Interviewer: One aspartate stands out on a helix of the target, a charged residue with valine and leucines close by. The target is an Hpt domain protein from Aeoliella, and the binder is a nanobody, numbered sequentially along its chain.

The target sequence is: MSPQSVPATLRRSELGKLVDLFVSELPLRLSVIEQLVSANDRESLCRAAHQLKSSAGSYGFGDLCLYAGRVEALCRSSQTSQELLLEAVDELLDQAHRVAA

The starting nanobody is: QVQLQESGGGLVQAGDSLRLSCTTSGSTFGIHYMGWFRQAPGEEREFGASIKRAGRTNYADSVKGRFTISRDNAKNTVYLQMNSLKAEDTAVYYCAAARYYRGPTVEGFDYWGQGTQVTVSS

How should we read the results?

Designer: All structures and shifts in binding here come from computation, with nothing measured. That aspartate is the target's D90, and the starting nanobody has no reliable placement there or anywhere else. Each mutant is compared with the template, the best design so far.

Interviewer: What does F29S+R53E, in the binder's CDR1 and CDR2, do?

Designer: Neither old residue has contacts we can trust. Predicted affinity decreases. The mutant is also unplaced, so no contact explains the result.

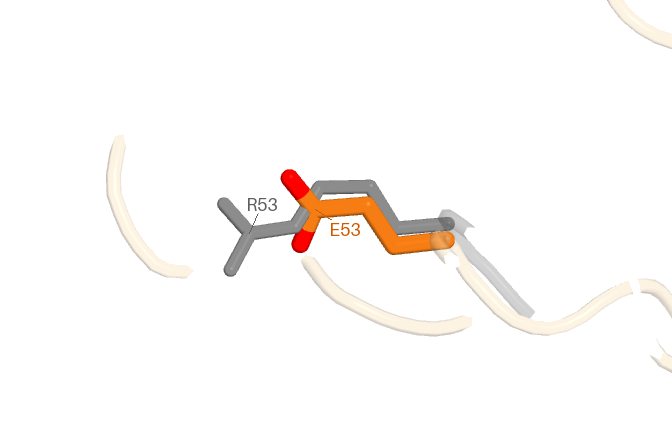
R53E, with the old binder laid onto the new pose, shows the old side chain in gray and the new in orange; target residues, blue in close-ups, are too distant to draw. Each close-up shows one of several predicted models, with close polar atoms joined by dashes; a bond that most other predictions lack is treated as absent in the text.

Interviewer: And F29L+Y100F, which reaches into CDR3?

Designer: These mild substitutions remove a ring and a hydroxyl with no known partners. They are predicted to weaken binding, and the pose remains too uncertain to say why.

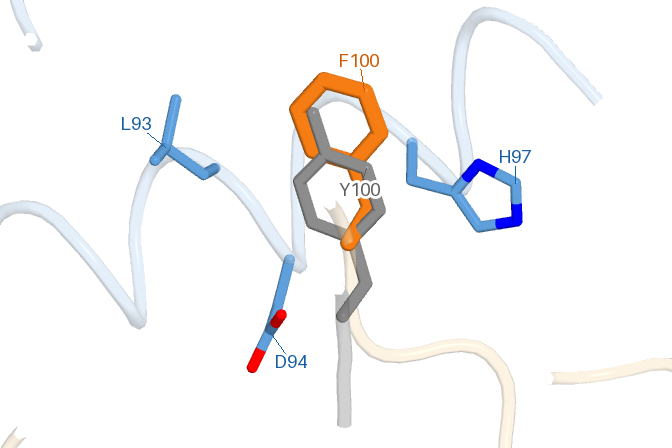
Y100F is shown with target L93, D94 and H97.

Interviewer: What about H32I+A54N+Y100H?

Designer: That changes one residue per loop, again with no established contacts. The mutant underperforms in silico and offers no dependable interface to interpret.

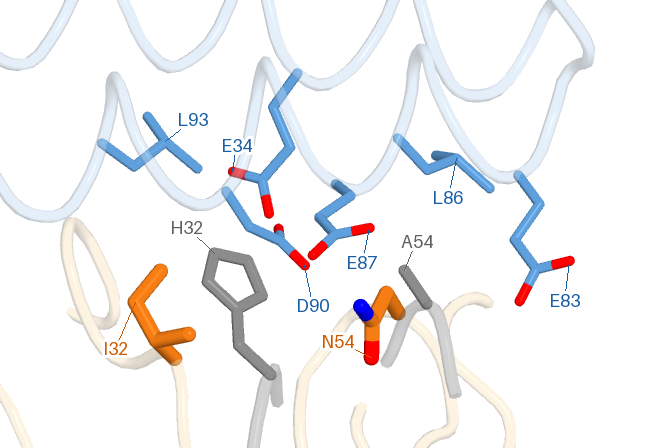
H32I and A54N appear with target residues including E34, L86, D90 and L93.

Interviewer: How does R53L+Y101E fare?

Designer: The old arginine and tyrosine have no defined partners. Predicted affinity increases, and this becomes the template. A pose now emerges: L53 rests against target E34, V37 and L93, while the backbone of E101 hydrogen-bonds to target D94 and R98. Leucine plausibly suits that partly hydrophobic patch better than a charged residue, though either substitution could be responsible.

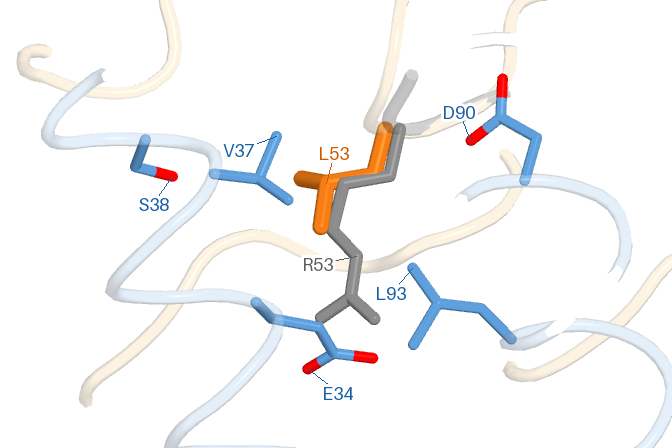
R53L, with the old binder laid onto the new pose, is shown with target E34, V37, S38, D90 and L93.

Interviewer: What happens with A54Y+E101K?

Designer: A54 touches target L86 and D90 and bonds to D90 through its backbone, while E101 has the backbone bonds just described. The pair is predicted to strengthen binding and is carried forward. Y54 keeps alanine's contacts and adds target V37 and V89, and K101 keeps both backbone bonds. Extra hydrophobic contact may help, as may a positive charge near an acidic helix, but the effects are not separated.

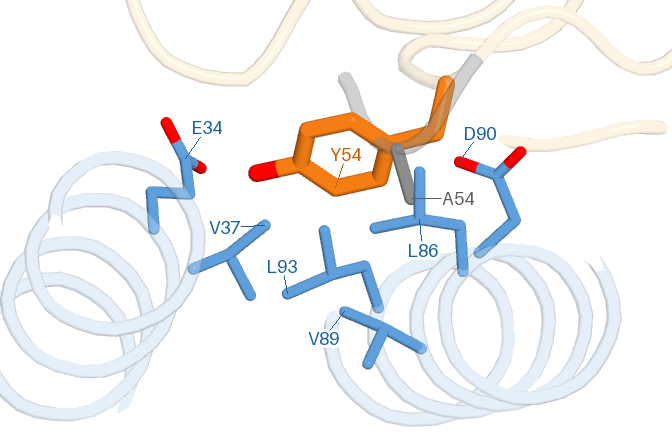
A54Y appears with target residues including V37, L86, V89 and D90.

Interviewer: And Y54A+K101Y, restoring two starting residues?

Designer: Y54 covers target V37, L86, V89 and D90, and K101's backbone holds D94 and R98. Predicted affinity decreases sharply. A54 loses V37 and V89, Y101 loses the bond to R98, and binder K52 loses its salt bridge with target E91. Both loops seem to loosen, and neither substitution can be blamed alone.

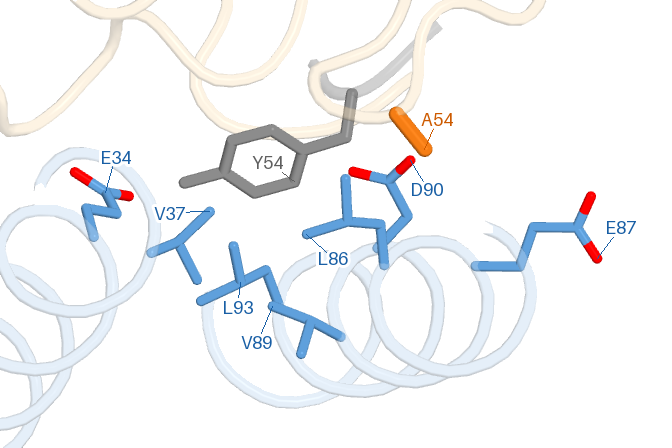
Y54A is drawn with target residues including V37, L86, V89 and D90.

Interviewer: What of L53Y+Y100R?

Designer: In this template, L53 touches target E34 and makes a backbone bond to D90, while Y100 lies against target D94, H97 and R98. The mutant underperforms badly in silico, with no reliable pose. Arginine might be repelled by the target's R98, but that is only an inference.

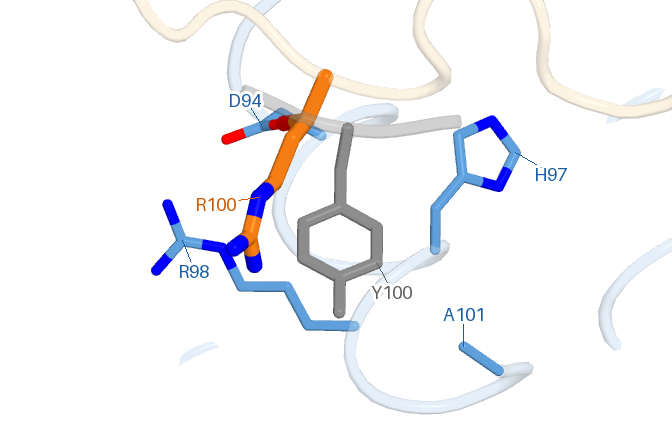
Y100R is shown with target D94, H97, R98 and A101.

Interviewer: What does K52L+L53W+Y54A do?

Designer: K52 touches target D90 and pairs with E91, L53 touches E34, and Y54 spans V37, L86, V89 and D90. Predicted affinity increases greatly, and all three substitutions enter the template.

L52 still touches D90 but gives up the salt bridge. W53 covers target E34, V37 and L93, and A54 retains L86, V89 and D90, with both keeping their backbone bonds to D90. In CDR1, F29 gains contact with target H97, while H32 now touches D90 and hydrogen-bonds to D94.

Tryptophan's broad ring may take over V37 from Y54 and let the loops settle, although no mutant isolates it. Alanine at 54 is evidently acceptable with these neighbours.

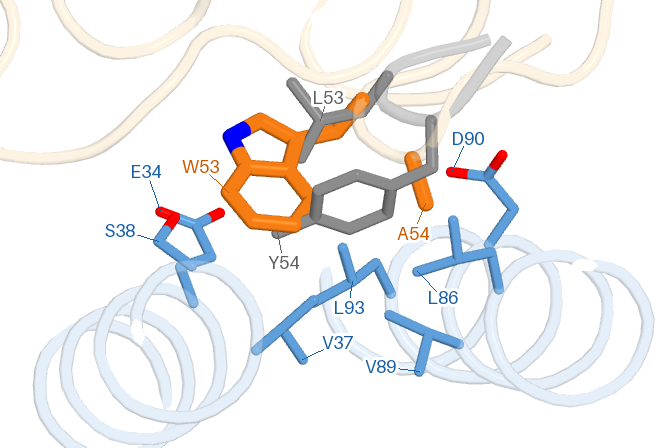
Y54A and L53W appear with target residues including E34, V37, L86, V89, D90 and L93.

Interviewer: How about R56N+Y100S?

Designer: R56 forms a salt bridge with target E91 and a backbone bond to D90, and Y100 leans on target H97 and R98. The pair is predicted to weaken binding considerably. N56 keeps only the backbone bond, S100 touches only R98, and binder H32 loses a hydrogen bond to target D94. Losing the charge, the ring or both probably accounts for it.

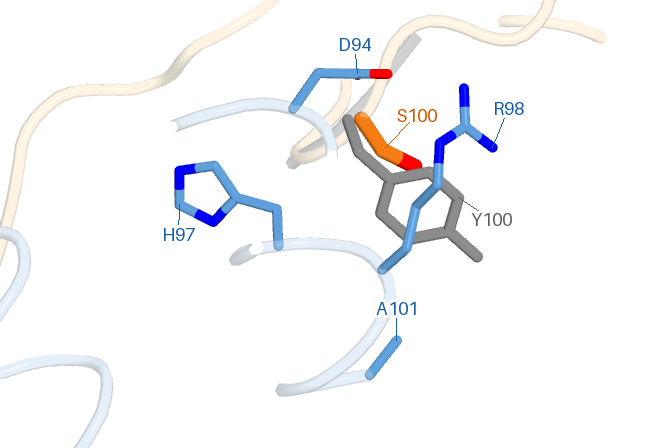
Y100S is drawn with target D94, H97, R98 and A101.

Interviewer: And F29S+A54M?

Designer: F29 sits against target P27 and H97, and A54 against L86, V89 and D90. Predicted affinity decreases. M54 adds target E34 and L93, W53 gains a hydrogen bond to E34, and K101 pairs with target E91. However, S29 has no lasting contact and W53 slips off V37. The new contacts apparently do not repay the lost aromatic packing.

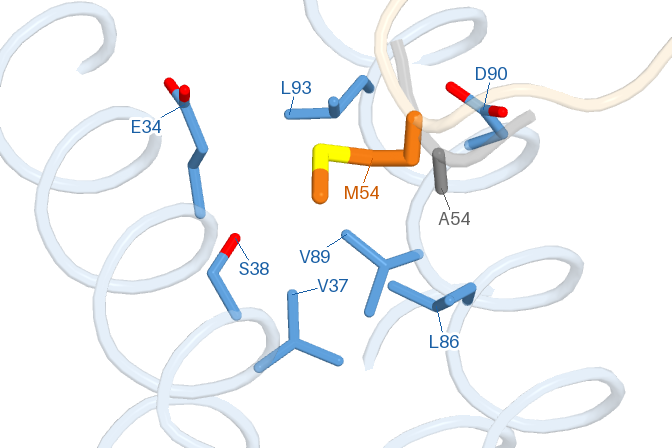
A54M is shown with target residues including E34, V37, L86, V89 and L93.

Interviewer: What comes of F29Y+K101N?

Designer: F29 touches target P27 and H97, and K101's backbone bonds to D94 and R98. In silico, the mutant underperforms by a wide margin. It cannot be placed reliably, so the added hydroxyl and the lost charge both remain possible causes.

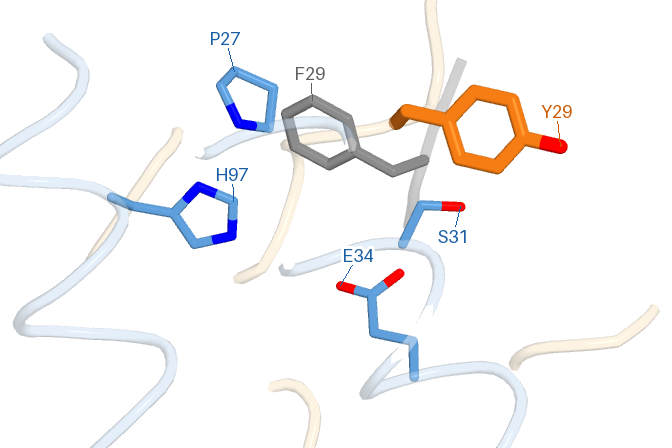
F29Y, laid onto the template's pose, appears with target P27, S31, E34 and H97.

Interviewer: What about H32S+R56G?

Designer: H32 nestles among target D90, L93, D94 and H97, hydrogen-bonding to both the side chain and backbone of D94. R56 holds target D90 and E91. Predicted affinity decreases steeply, and the pose becomes uncertain. Serine may be too short to replace histidine, and glycine cannot form the salt bridge.

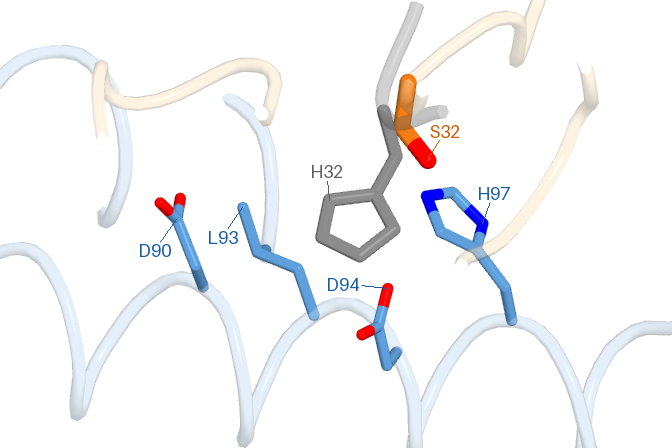
H32S is shown with target D90, L93, D94 and H97.

Interviewer: And H32Y+R56H+R99S?

Designer: H32 and R56 have those same partners, while binder R99 only grazes target H97. This set is predicted to weaken binding greatly and gives no trustworthy pose. Tyrosine may not reproduce histidine's hydrogen bonds, and a mostly neutral histidine at 56 would pair poorly with E91.

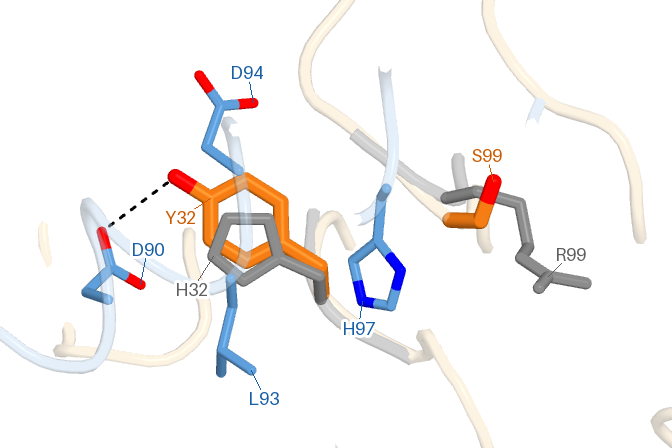
H32Y and R99S appear with target D90, L93, D94 and H97.

Interviewer: How does F29K+Y100W+K101A do?

Designer: F29 and Y100 both touch target H97, along with P27 and R98 respectively, and K101 bonds to D94 and R98. The mutant heavily underperforms in silico. With no settled pose, contacts cannot tell us whether ring size or rearranged charge is responsible.

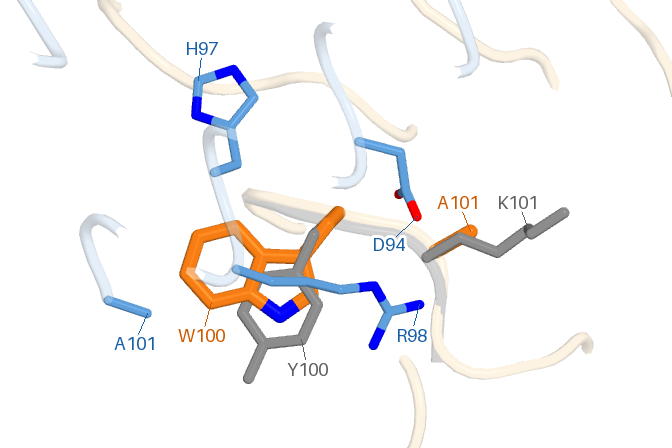
Y100W and K101A, laid onto the template's pose, are shown with target D94, H97, R98 and A101.

Interviewer: What happens with T28S+Y100G?

Designer: Binder T28 has no consistent contact, whereas Y100 rests on target H97 and R98. There is a large decrease in predicted affinity, and the placement is unclear. Glycine removes the ring and makes the loop more flexible, so it is the likelier cause, though not an isolated one.

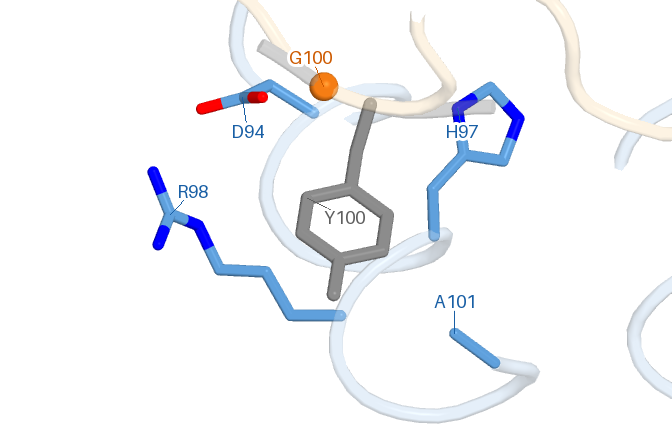
Y100G is drawn with target D94, H97, R98 and A101.

Interviewer: And F29W+H32F+Y100L?

Designer: All three old rings touch target H97, and H32 also bonds to D94. Together the substitutions are predicted to weaken binding severely, leaving no dependable pose. Hydrophobic bulk alone seems insufficient, perhaps because phenylalanine lacks histidine's hydrogen-bonding nitrogens.

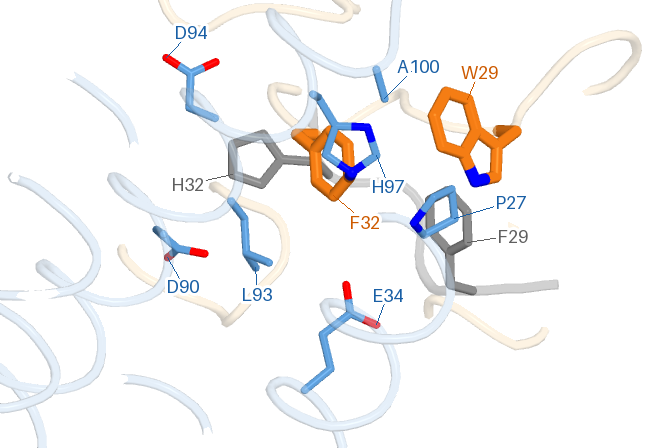
H32F and F29W appear with target residues including P27, D90, L93, D94 and H97.

Interviewer: What does H32T+K101A give?

Designer: Both old residues hydrogen-bond to target D94, and K101 also to R98. Predicted affinity decreases markedly, and the pose is unresolved. Alanine could in principle keep backbone bonds, which points to the missing histidine ring or lysine side chain.

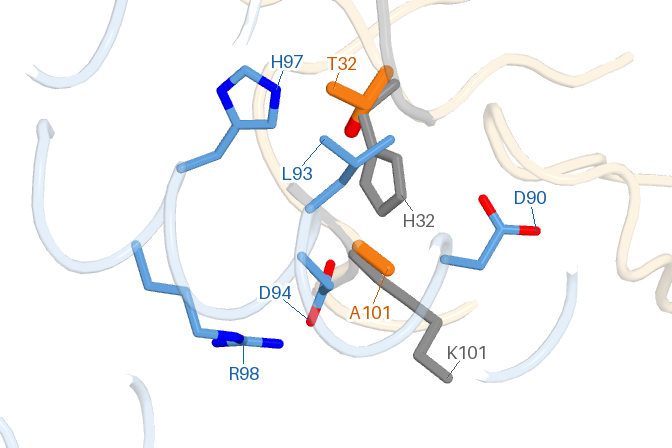
H32T and K101A, laid onto the template's pose, appear with target D90, L93, D94, H97 and R98.

Interviewer: How about H32R+G55E?

Designer: H32 lies along the target helix from D90 to H97, and binder G55 bonds to D90 through its backbone. This mutant greatly underperforms in silico and has no clear placement. Arginine may fit poorly despite its complementary charge, while glutamate could distort the turn or repel D90.

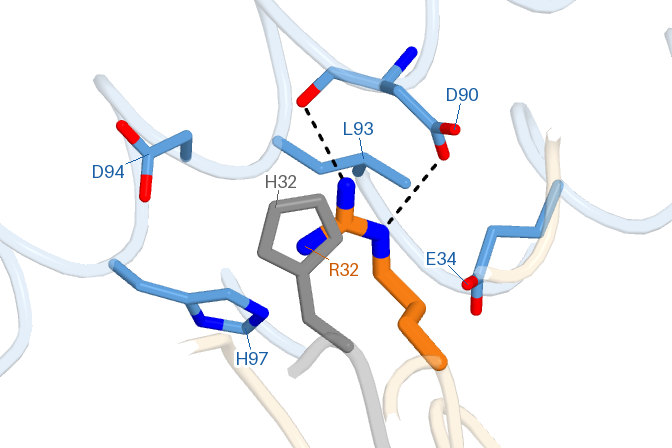
H32R is shown with target E34, D90, L93, D94 and H97.

Interviewer: And H32S+Y100R+K101P?

Designer: H32 bonds to target D94, Y100 touches H97 and R98, and K101 bonds to D94 and R98. The trio is predicted to weaken binding substantially, with no firm pose to inspect. Two rings are gone and proline has no backbone NH to donate, any of which could matter.

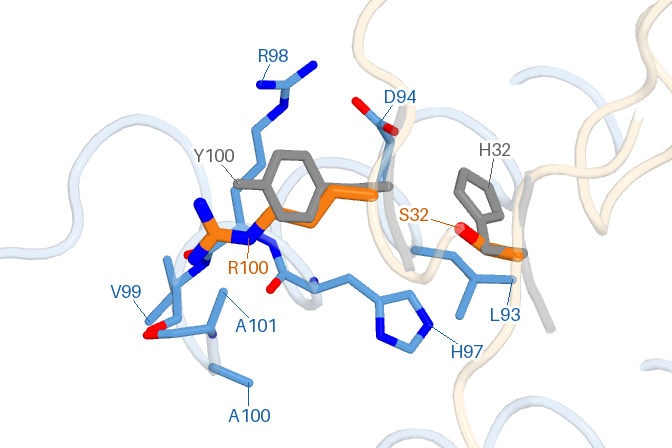
H32S and Y100R, laid onto the template's pose, appear with target residues including L93, D94, H97 and R98.

Interviewer: Which design is best overall?

Designer: It is the template produced by K52L+L53W+Y54A. Its net substitutions from the start are K52L+R53W+Y101K, its predicted affinity is far higher, and its interface is modelled with confidence.

Its sequence is: QVQLQESGGGLVQAGDSLRLSCTTSGSTFGIHYMGWFRQAPGEEREFGASILWAGRTNYADSVKGRFTISRDNAKNTVYLQMNSLKAEDTAVYYCAAARYKRGPTVEGFDYWGQGTQVTVSS

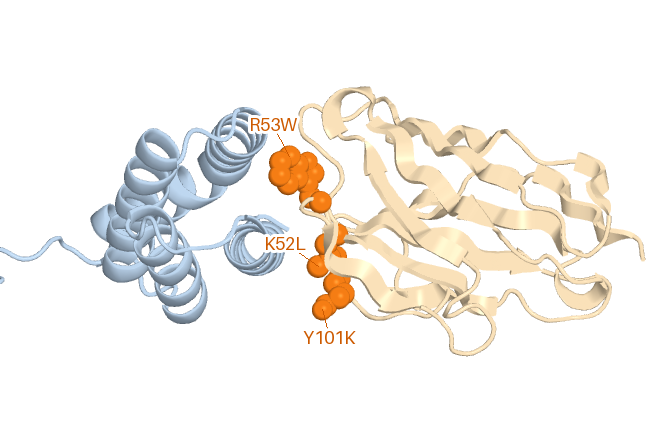
The whole final complex shows the target in pale blue and the binder in pale orange, with side chains that differ from the start as orange spheres.

Interviewer: So what does this target want from a binder?

Designer: The predictions favor a CDR2 turn that cups target D90 with backbone hydrogen bonds from binder positions 53 to 56. The preferred combination has leucine at 52, tryptophan at 53 over target E34, V37 and L93, small residues at 54 and 55, and arginine at 56 to pair with target E91.

Further along the helix, they favor histidine at binder position 32 to pack closely and bond to target D94, with the binder's F29 and Y100 rings against target H97. Lysine is preferred at binder position 101, whose backbone holds target D94 and R98.

They argue against removing those rings, replacing H32 or R56, putting an acid in the turn beside D90, or adding contacts at the expense of existing aromatic packing. Because every mutant combines substitutions, these preferences are firmer as a set than at any single position.